Student: The target is a DUF4262 domain-containing protein from Hymenobacteraceae: MTDEQIREYFEKVDKNINESGYHLTNVFATAETPSFCYSTGIFKSFNIPEIFISSLPPGLCSEIIENYVEAFKESKEAKRNQRLDFLTERFPVYLIDVPVPSLKEYVLSSIKIYGDEEYKYLQVIYPDTKGNFPNDAGYDYDQEIMGEFNN

The starting minibinder is: QKEKRKEEIYLEQKLLIQIKMEQMQEDISEILGDNPTNFQIKVYPFKEDDKTKFKFRFNLDGLTEEQRKQIEEVFEEFRELLTEINKEFEEKMQ

Predicted starting complex, target first:
């Protein structure tokens, strides 16, 4: 991959941040890591944390993140560690703090964009088809939890 | 220090792979014509004859024969790209 291709990619990321407020990156699953989605630019644009989501399809991630931004961009205060019923009609979610160092192998575009600047991440925690959350007995989704979740 | 430098090179490789995955998702989206919300790919690195190779798993249910063929061509192109990226990574780790 050439330096020109890398530059062009980050020009796209910057353009999306400037025009839409953020860029979304979706990464495929490996044998060792579930798929994931993360935002880059929400913190810069709206001064609320970025979003990390493990193991949901890209379109659902986009829906949740868009609704997250619309819900909290004016108040500047995302609601953490509580049940939220309005980020998607499909199920309730929680938002939990995730230390950026815990995401050092994941949110690589954000690390590149922000460098040494301070920024924050929340992870969307979602239930399985039976409504169980990750700390419930019988939870059967492969969501990777990057922070502390206590509901 | 040597361990920290290797980690930096490793993370650069992962970044390049993320960038190319985004391009592949765009190509697949054009082929599908529909919203790719249920589209998921798993990438599996493995060793064969001391060389790192990649295999892909993808749900082809509901696709036409032509769409399946086109998507398999996208996967082959991406596999070749991953092989090239991994080769450059190994040269840097030398």
């Amino acid at each position: 991959m050439t330096d020109e291709q890398i530059r062009e990619y980050f020009e796209k990321v910057d353009k999306n941040i400037n025009e839409s407020g953020y860029h979304l990156t979706n990464v495929f699953a490996t044998a060792e890591t579930p798929s994931f989605c993360y935002s880059t630019g929400i913190f810069k644009s709206f001064n609320i944390p970025e979003i990390f989501i493990s193991s949901l399809p890209p379109g659902l991630c986009s829906e949740i993140i868009e609704n997250y931004v619309e819900a909290f961009k004016e108040s500047k205060e995302a609601k953490r560690n509580q049940r939220l019923d309005f980020l998607t009609e499909r199920f309730p979610v929680y938002l939990i703090d995730v230390p950026v160092p815990s995401l050092k192998e994941y949110v690589l575009s954000s690390i590149k964009i922000y460098g040494d600047e301070e920024y924050k991440y929340l992870q969307v925690i979602y239930p399985d088809t039976k409504g169980n959350f990750p700390n419930d007995a019988g939870y059967d989704y492969d969501q990777e939890i990057m922070g502390e979740f206590n509901n | 220090q040597k361990e920290k430098r290797k980690e930096e090179i490793y993370l650069e490789q992962k970044l390049l792979i993320q960038i190319k995955m985004e391009q592949m998702q765009e190509d697949i989206s054009e082929i599908l014509g529909d919203n790719p919300t249920n589209f998921q790919i798993k990438v599996y690195p493995f060793k064969e004859d001391d060389k790192t190779k990649f295999k892909f798993r993808f749900n082809l249910d509901g696709l036409t024969e032509e769409q399946r063929k086109q998507i398999e061509e996208v996967f082959e192109e991406f596999r070749e790209l991953l092989t090239e990226i991994n080769k450059e990574f190994e040269e840097k780790m030398q």

How does it sit?

Tutor: All structures and outcomes here are predicted, not measured. The binder's first helix lies across the target: L15 meets target F10 and L108, Q18 hydrogen-bonds to target Y38 and the Y106 backbone, and E22 engages target Y9, H23 and K12. Binder I41 and V43 flank target F28 and form backbone hydrogen bonds with target A29.

Student: Trial 1 makes the replacements T37F and I41V. T37 rests on target G59, and I41 on target F28.

Tutor: This is expected to be a stronger binder, and becomes the parent sequence. V41 keeps the isoleucine's contacts and F37 has no steady partner, so the contacts don't explain the gain.

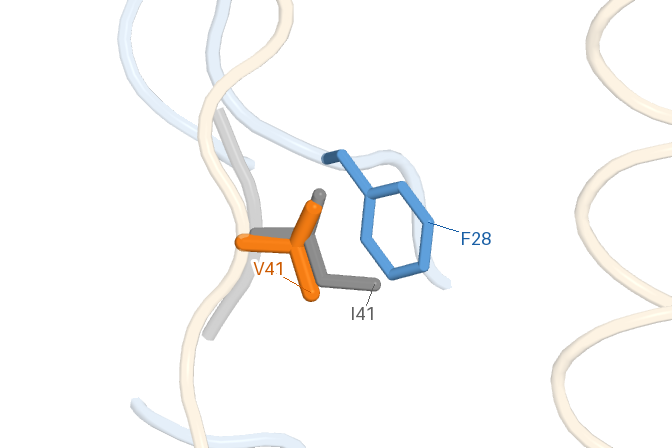
I41V beside target F28, with the old side chain gray, the new one orange and the target blue. Here and below, any dashes link polar atoms that lie close in one sampled model; the description keeps to bonds found in a majority of the models.

Student: Trial 2 tries Y10V and L15V. Y10 hydrogen-bonds to target E105, while L15 touches target F10 and L108.

Tutor: A much weaker binder is expected. V15 keeps both partners, but V10 leaves target E105, and binder E7 loses its salt bridge to target K104. Valine suits helices poorly, so a pair may unsettle this stretch.

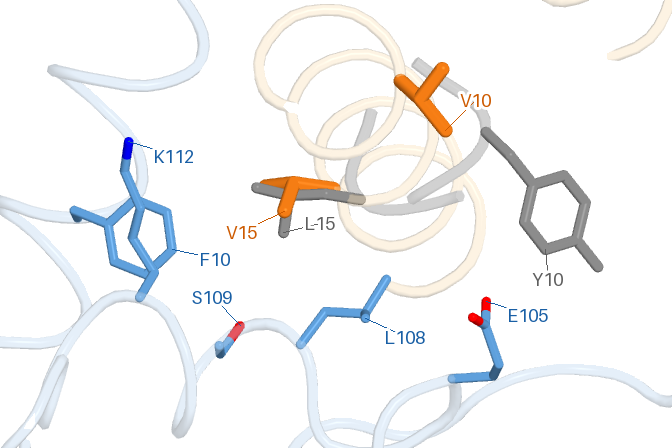
L15V and Y10V with target F10, E105 and L108.

Student: Trial 3 changes the same positions with Y10P and L15E, adding K42R by target A29 and T30, and L81W by target M1.

Tutor: It is expected to be a far weaker binder. E15 and R42 gain salt bridges to target K112 and D142, respectively, but position 15 loses its hydrophobic contacts and P10 is disengaged. Proline may also distort the helix.

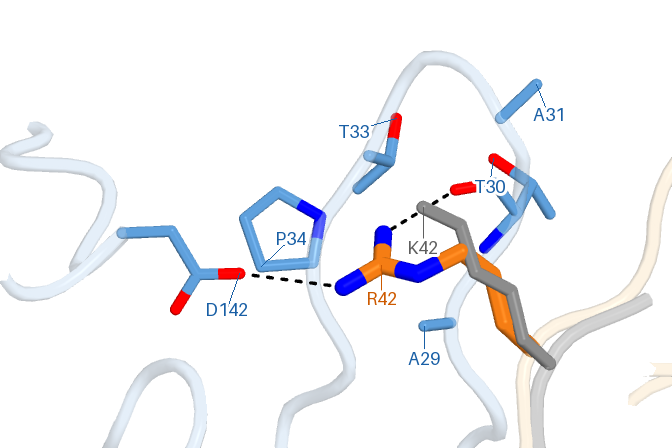
K42R with target A29, T30 and D142.

Student: Trial 4 combines Y10L, I19E, M21F and E26K. On the target, Y10 meets E105, I19 meets Y9, M21 spans V27 and F28, and E26 pairs with K12.

Tutor: Expect a much weaker binder. L10 loses target E105, F21 loses target V27, and K26 faces the positive target K12. Trading a salt bridge for repulsion plausibly contributes.

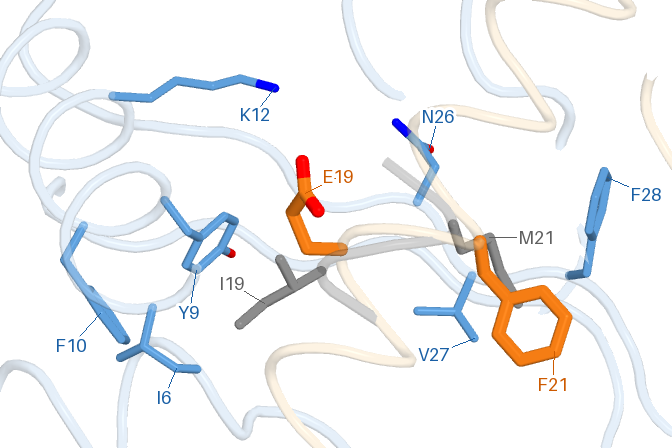
I19E and M21F with target Y9, V27 and F28.

Student: What about trial 5, K20Y and M21S? K20 touches target M1 and Q5, and M21 covers target V27 and F28.

Tutor: That is expected to be a weaker binder. Y20 keeps a hydrogen bond to target Q5 but leaves M1, while S21 only grazes the target. Serine is probably too small and polar for that hydrophobic patch.

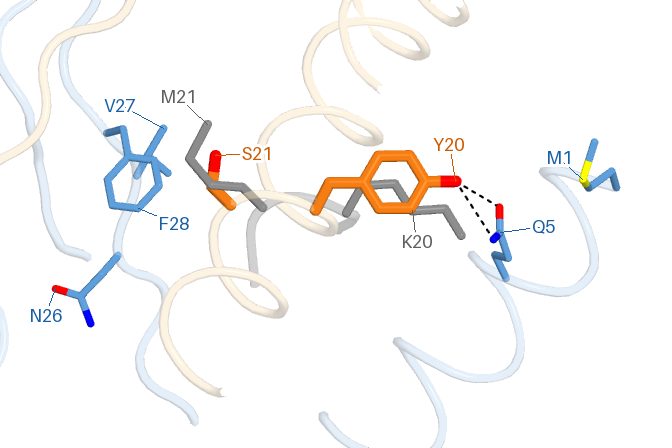
M21S and K20Y with target M1, Q5, V27 and F28.

Student: Trial 6 pairs Y10A, at target E105, with E22D, at target Y9, H23 and K12.

Tutor: Binding is expected to be about the same, so the parent sequence stays. D22 loses the salt bridge but keeps its hydrogen bonds and adds one to the target N26 backbone, perhaps compensating. A10 has no steady contact, suggesting the tyrosine is dispensable.

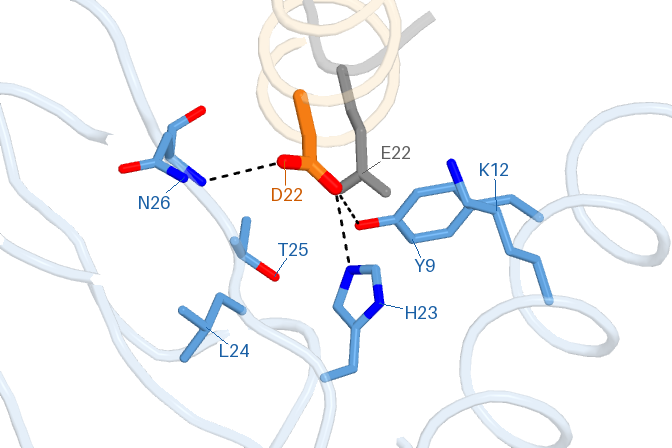
E22D with target Y9, K12, H23 and N26.

Student: Trial 7 brings Y10Q, K14N, Q18L and F75I. Y10 and K14 touch target E105, Q18 bonds to target Y38 and Y106, and F75 brushes target F28.

Tutor: The expectation is a far weaker binder. L18 rests against target T25 instead, and the contacts with target E105 fall away. Leucine's side chain cannot hydrogen-bond, a likely cost, though no replacement is isolated.

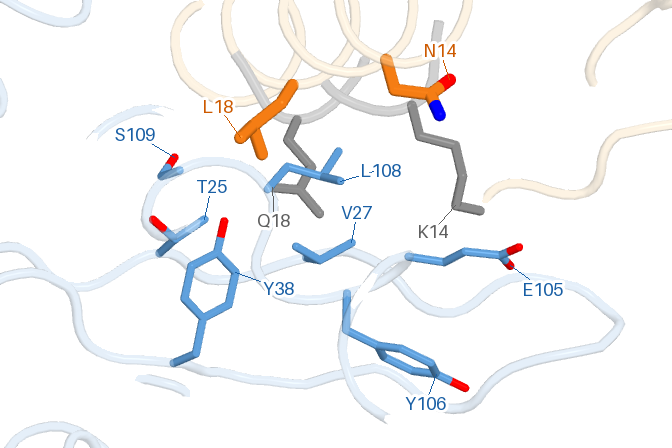
Q18L and K14N with target T25, Y38, E105 and Y106.

Student: Trial 8 has Q25F and I85K. Q25 bonds to the target N26 backbone and touches F28; I85 touches target M1.

Tutor: This is expected to be a weaker binder. F25 lies against target N26, F28 and P58 without the hydrogen bond, and K85 hardly reaches target M1. Either change could be responsible.

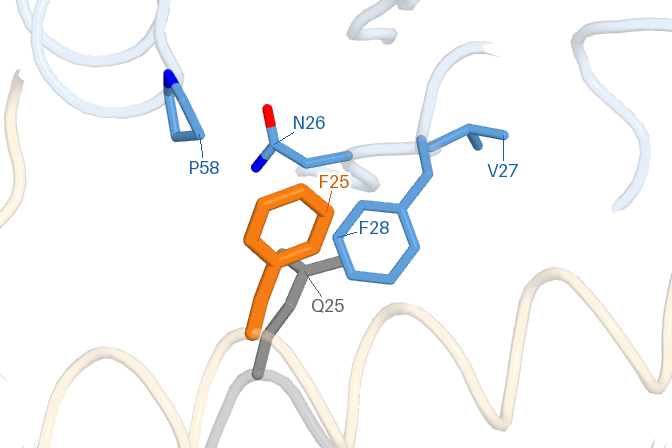
Q25F with target N26, F28 and P58.

Student: Trial 9 revisits those contacts with Q25N and I85S, plus Q40V at the edge of target P57 and V43I on target F28 and A29.

Tutor: A weaker binder is again expected. I43 adds a backbone bond to target A31, but N25 loses target N26 and S85 loses target M1. Those losses may outweigh the gain.

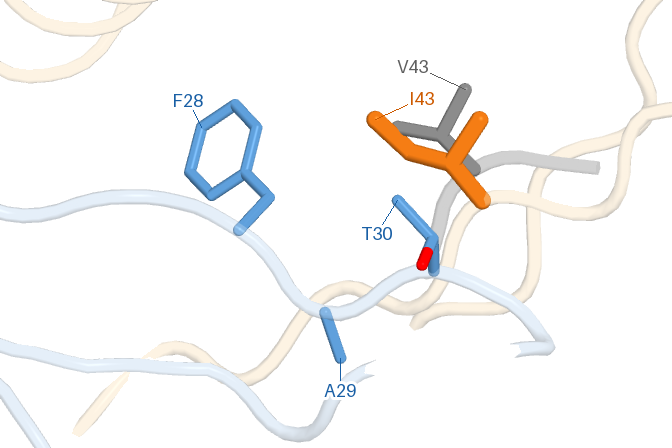
V43I with target F28, A29 and T30.

Student: In trial 10, I19A alters the contact with target Y9, and Q25R those with target N26 and F28.

Tutor: It is expected to be a much weaker binder. A19 still touches target Y9, while R25 reaches target F28 and P58 but loses the hydrogen bond. Alanine may cover the tyrosine too thinly, and arginine's charge may suit its nonpolar neighbours poorly.

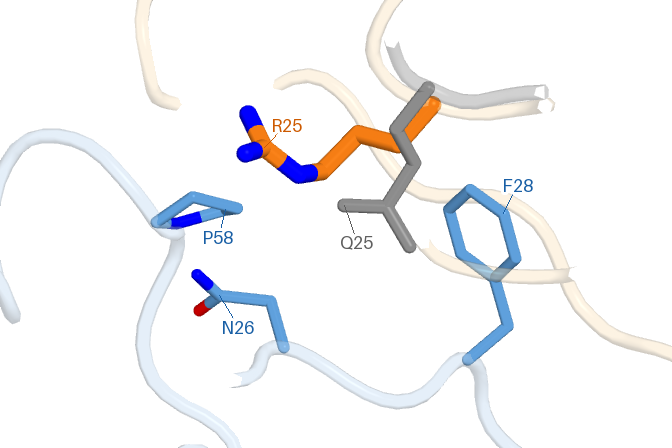
Q25R with target N26, F28 and P58.

Student: Trial 11 makes E7S, L15D, N38R and I85E. On the target, E7 pairs with K104, L15 meets F10 and L108, N38 skims the P57 loop, and I85 meets M1.

Tutor: A far weaker binder is expected, and it cannot be placed reliably, so its contacts are unknown. Putting aspartate's charge against a hydrophobic patch is one plausible cause.

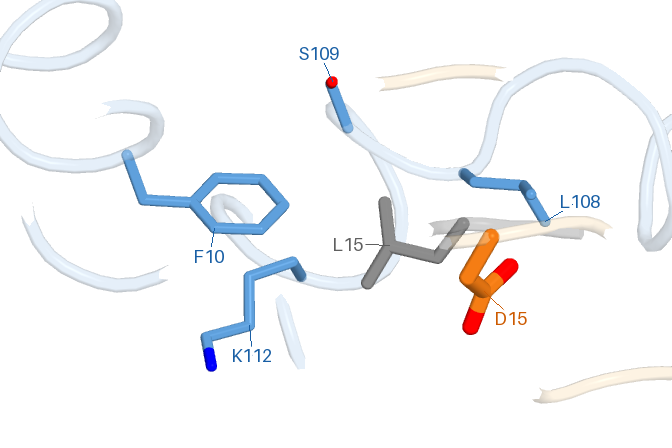
L15D with target F10 and L108.

Student: Trial 12 puts E7S and L15Q at those same sites, with V43M on target F28 and L81F on target M1.

Tutor: Expect a binder of similar strength. S7 loses the salt bridge, Q15 keeps only target L108, M43 keeps only its backbone bond, and F81 still touches target M1. Position 15 seems to accept a neutral polar residue more readily than an acidic one.

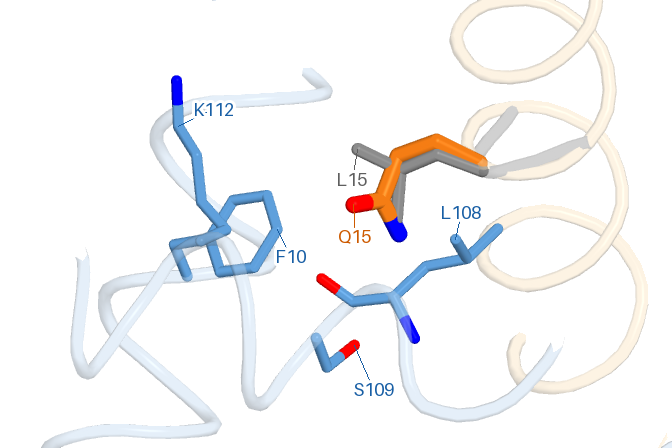
L15Q with target F10 and L108.

Student: Trial 13 combines Q18S, E22R, N38T and V41L. On the target, Q18 bonds to Y38 and Y106, E22 engages Y9, H23 and K12, N38 skims P57, and V41 meets F28.

Tutor: This is expected to be a much weaker binder, with no dependable placement. Serine may be too short for the glutamine's bonds, and arginine may repel target K12.

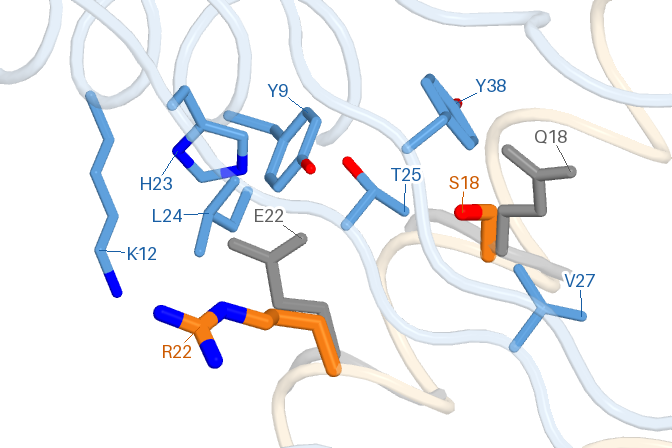
Q18S and E22R with target Y9, K12, H23 and Y38.

Student: Trial 14 tries I17T, M24T, V41I and L81E. I17 has no steady partner, M24 and V41 touch target F28, and L81 touches target M1.

Tutor: A stronger binder is expected, and all four replacements enter the parent sequence. T24 and the restored I41 still meet target F28, while T17 and E81 make no lasting contact. The contacts offer no clear reason for the improvement.

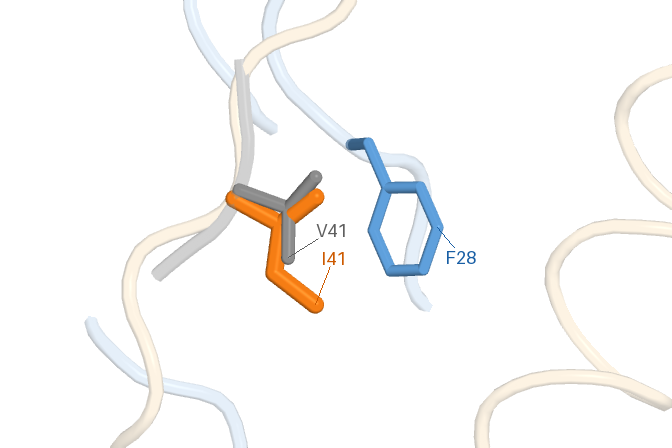
V41I beside target F28.

Student: Trial 15 makes Q18F, at the bonds to target Y38 and Y106, and I41E, at target F28 and A29.

Tutor: It is expected to be a far weaker binder. The binder shifts, F18 meets target F36 and L108 without hydrogen bonds, and E41 disengages. Both the ring's bulk and a charge beside target F28 could be at fault.

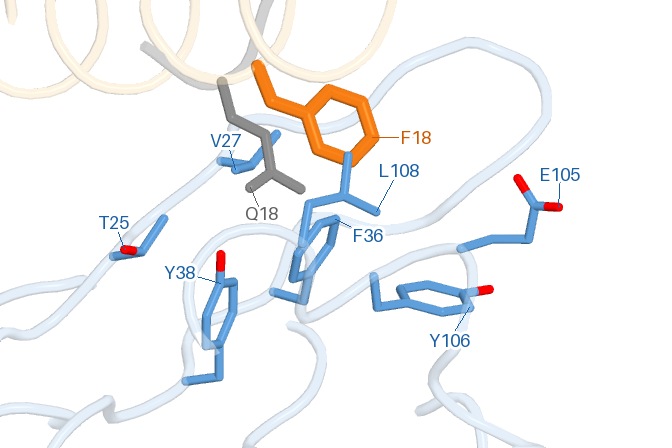
Q18F with target F36, Y38, Y106 and L108.

Student: Trial 16 has N35Q and V43M. N35 has no steady contact, while V43 meets target F28 and A29.

Tutor: Little change in binding is expected. Q35 stays free, and M43 leaves target F28 but keeps the backbone bond to A29, which may matter more than the side chain.

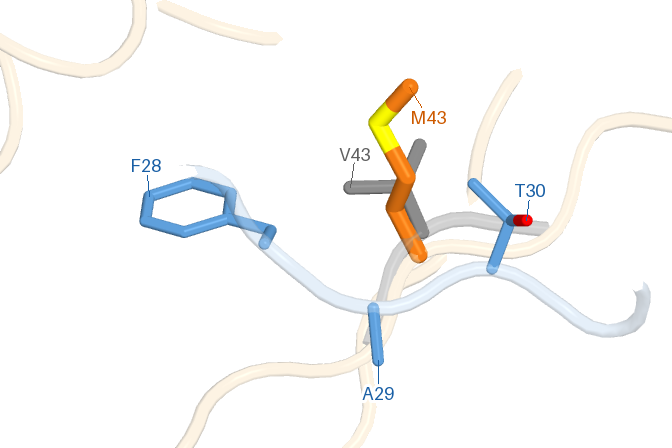
V43M with target F28, A29 and T30.

Student: Trial 17 pairs Q25L with I41A. Both old residues touch target F28, and they bond to target N26 and A29, respectively.

Tutor: A comparable binder is expected. A41 keeps its contacts, and L25 lies against target N26 and F28 without the hydrogen bond. Losing that bond alone therefore seems insufficient to explain the earlier results at position 25.

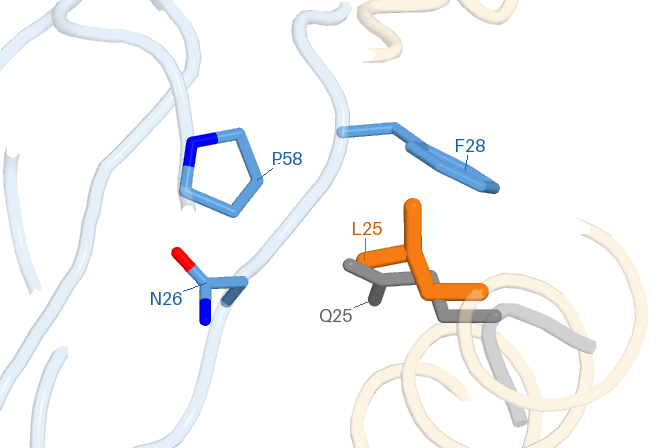
Q25L with target N26, F28 and P58.

Student: Which design comes out best?

Tutor: The one from trial 14, expected to be a stronger binder than the start, carries I17T, M24T, T37F and L81E: QKEKRKEEIYLEQKLLTQIKMEQTQEDISEILGDNPFNFQIKVYPFKEDDKTKFKFRFNLDGLTEEQRKQIEEVFEEFREELTEINKEFEEKMQ

In its confidently predicted interface, binder F37 touches target P58.

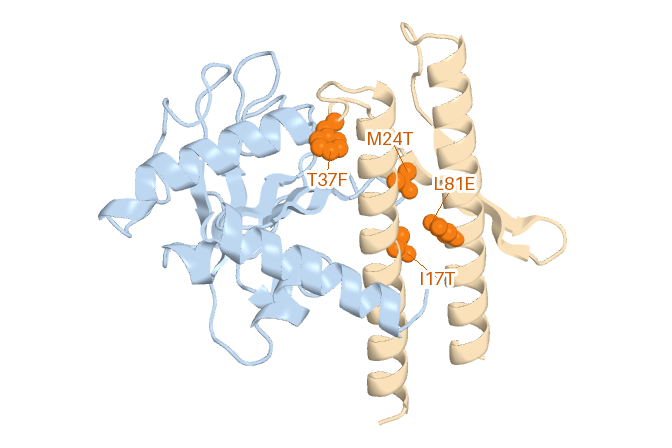
The final complex, with the target pale blue, the binder pale orange and the changed side chains as orange spheres.

Student: What does this target want from a binder?

Tutor: Replacements come in groups, so these are inferences. The predictions favor a helix with glutamine at 18 for target Y38 and Y106, and an acidic residue at 22 for target Y9 and H23. Around these, they favor hydrophobic L15, I19 and M21, although glutamine is tolerated at 15. Binder positions 41 and 43 pair their backbones with target A29 and accept several nonpolar side chains, while 25 takes glutamine or leucine. The predictions disfavor positive charge facing target K12, acidic residues at binder 15, 19 or 41, and proline in the interface helix.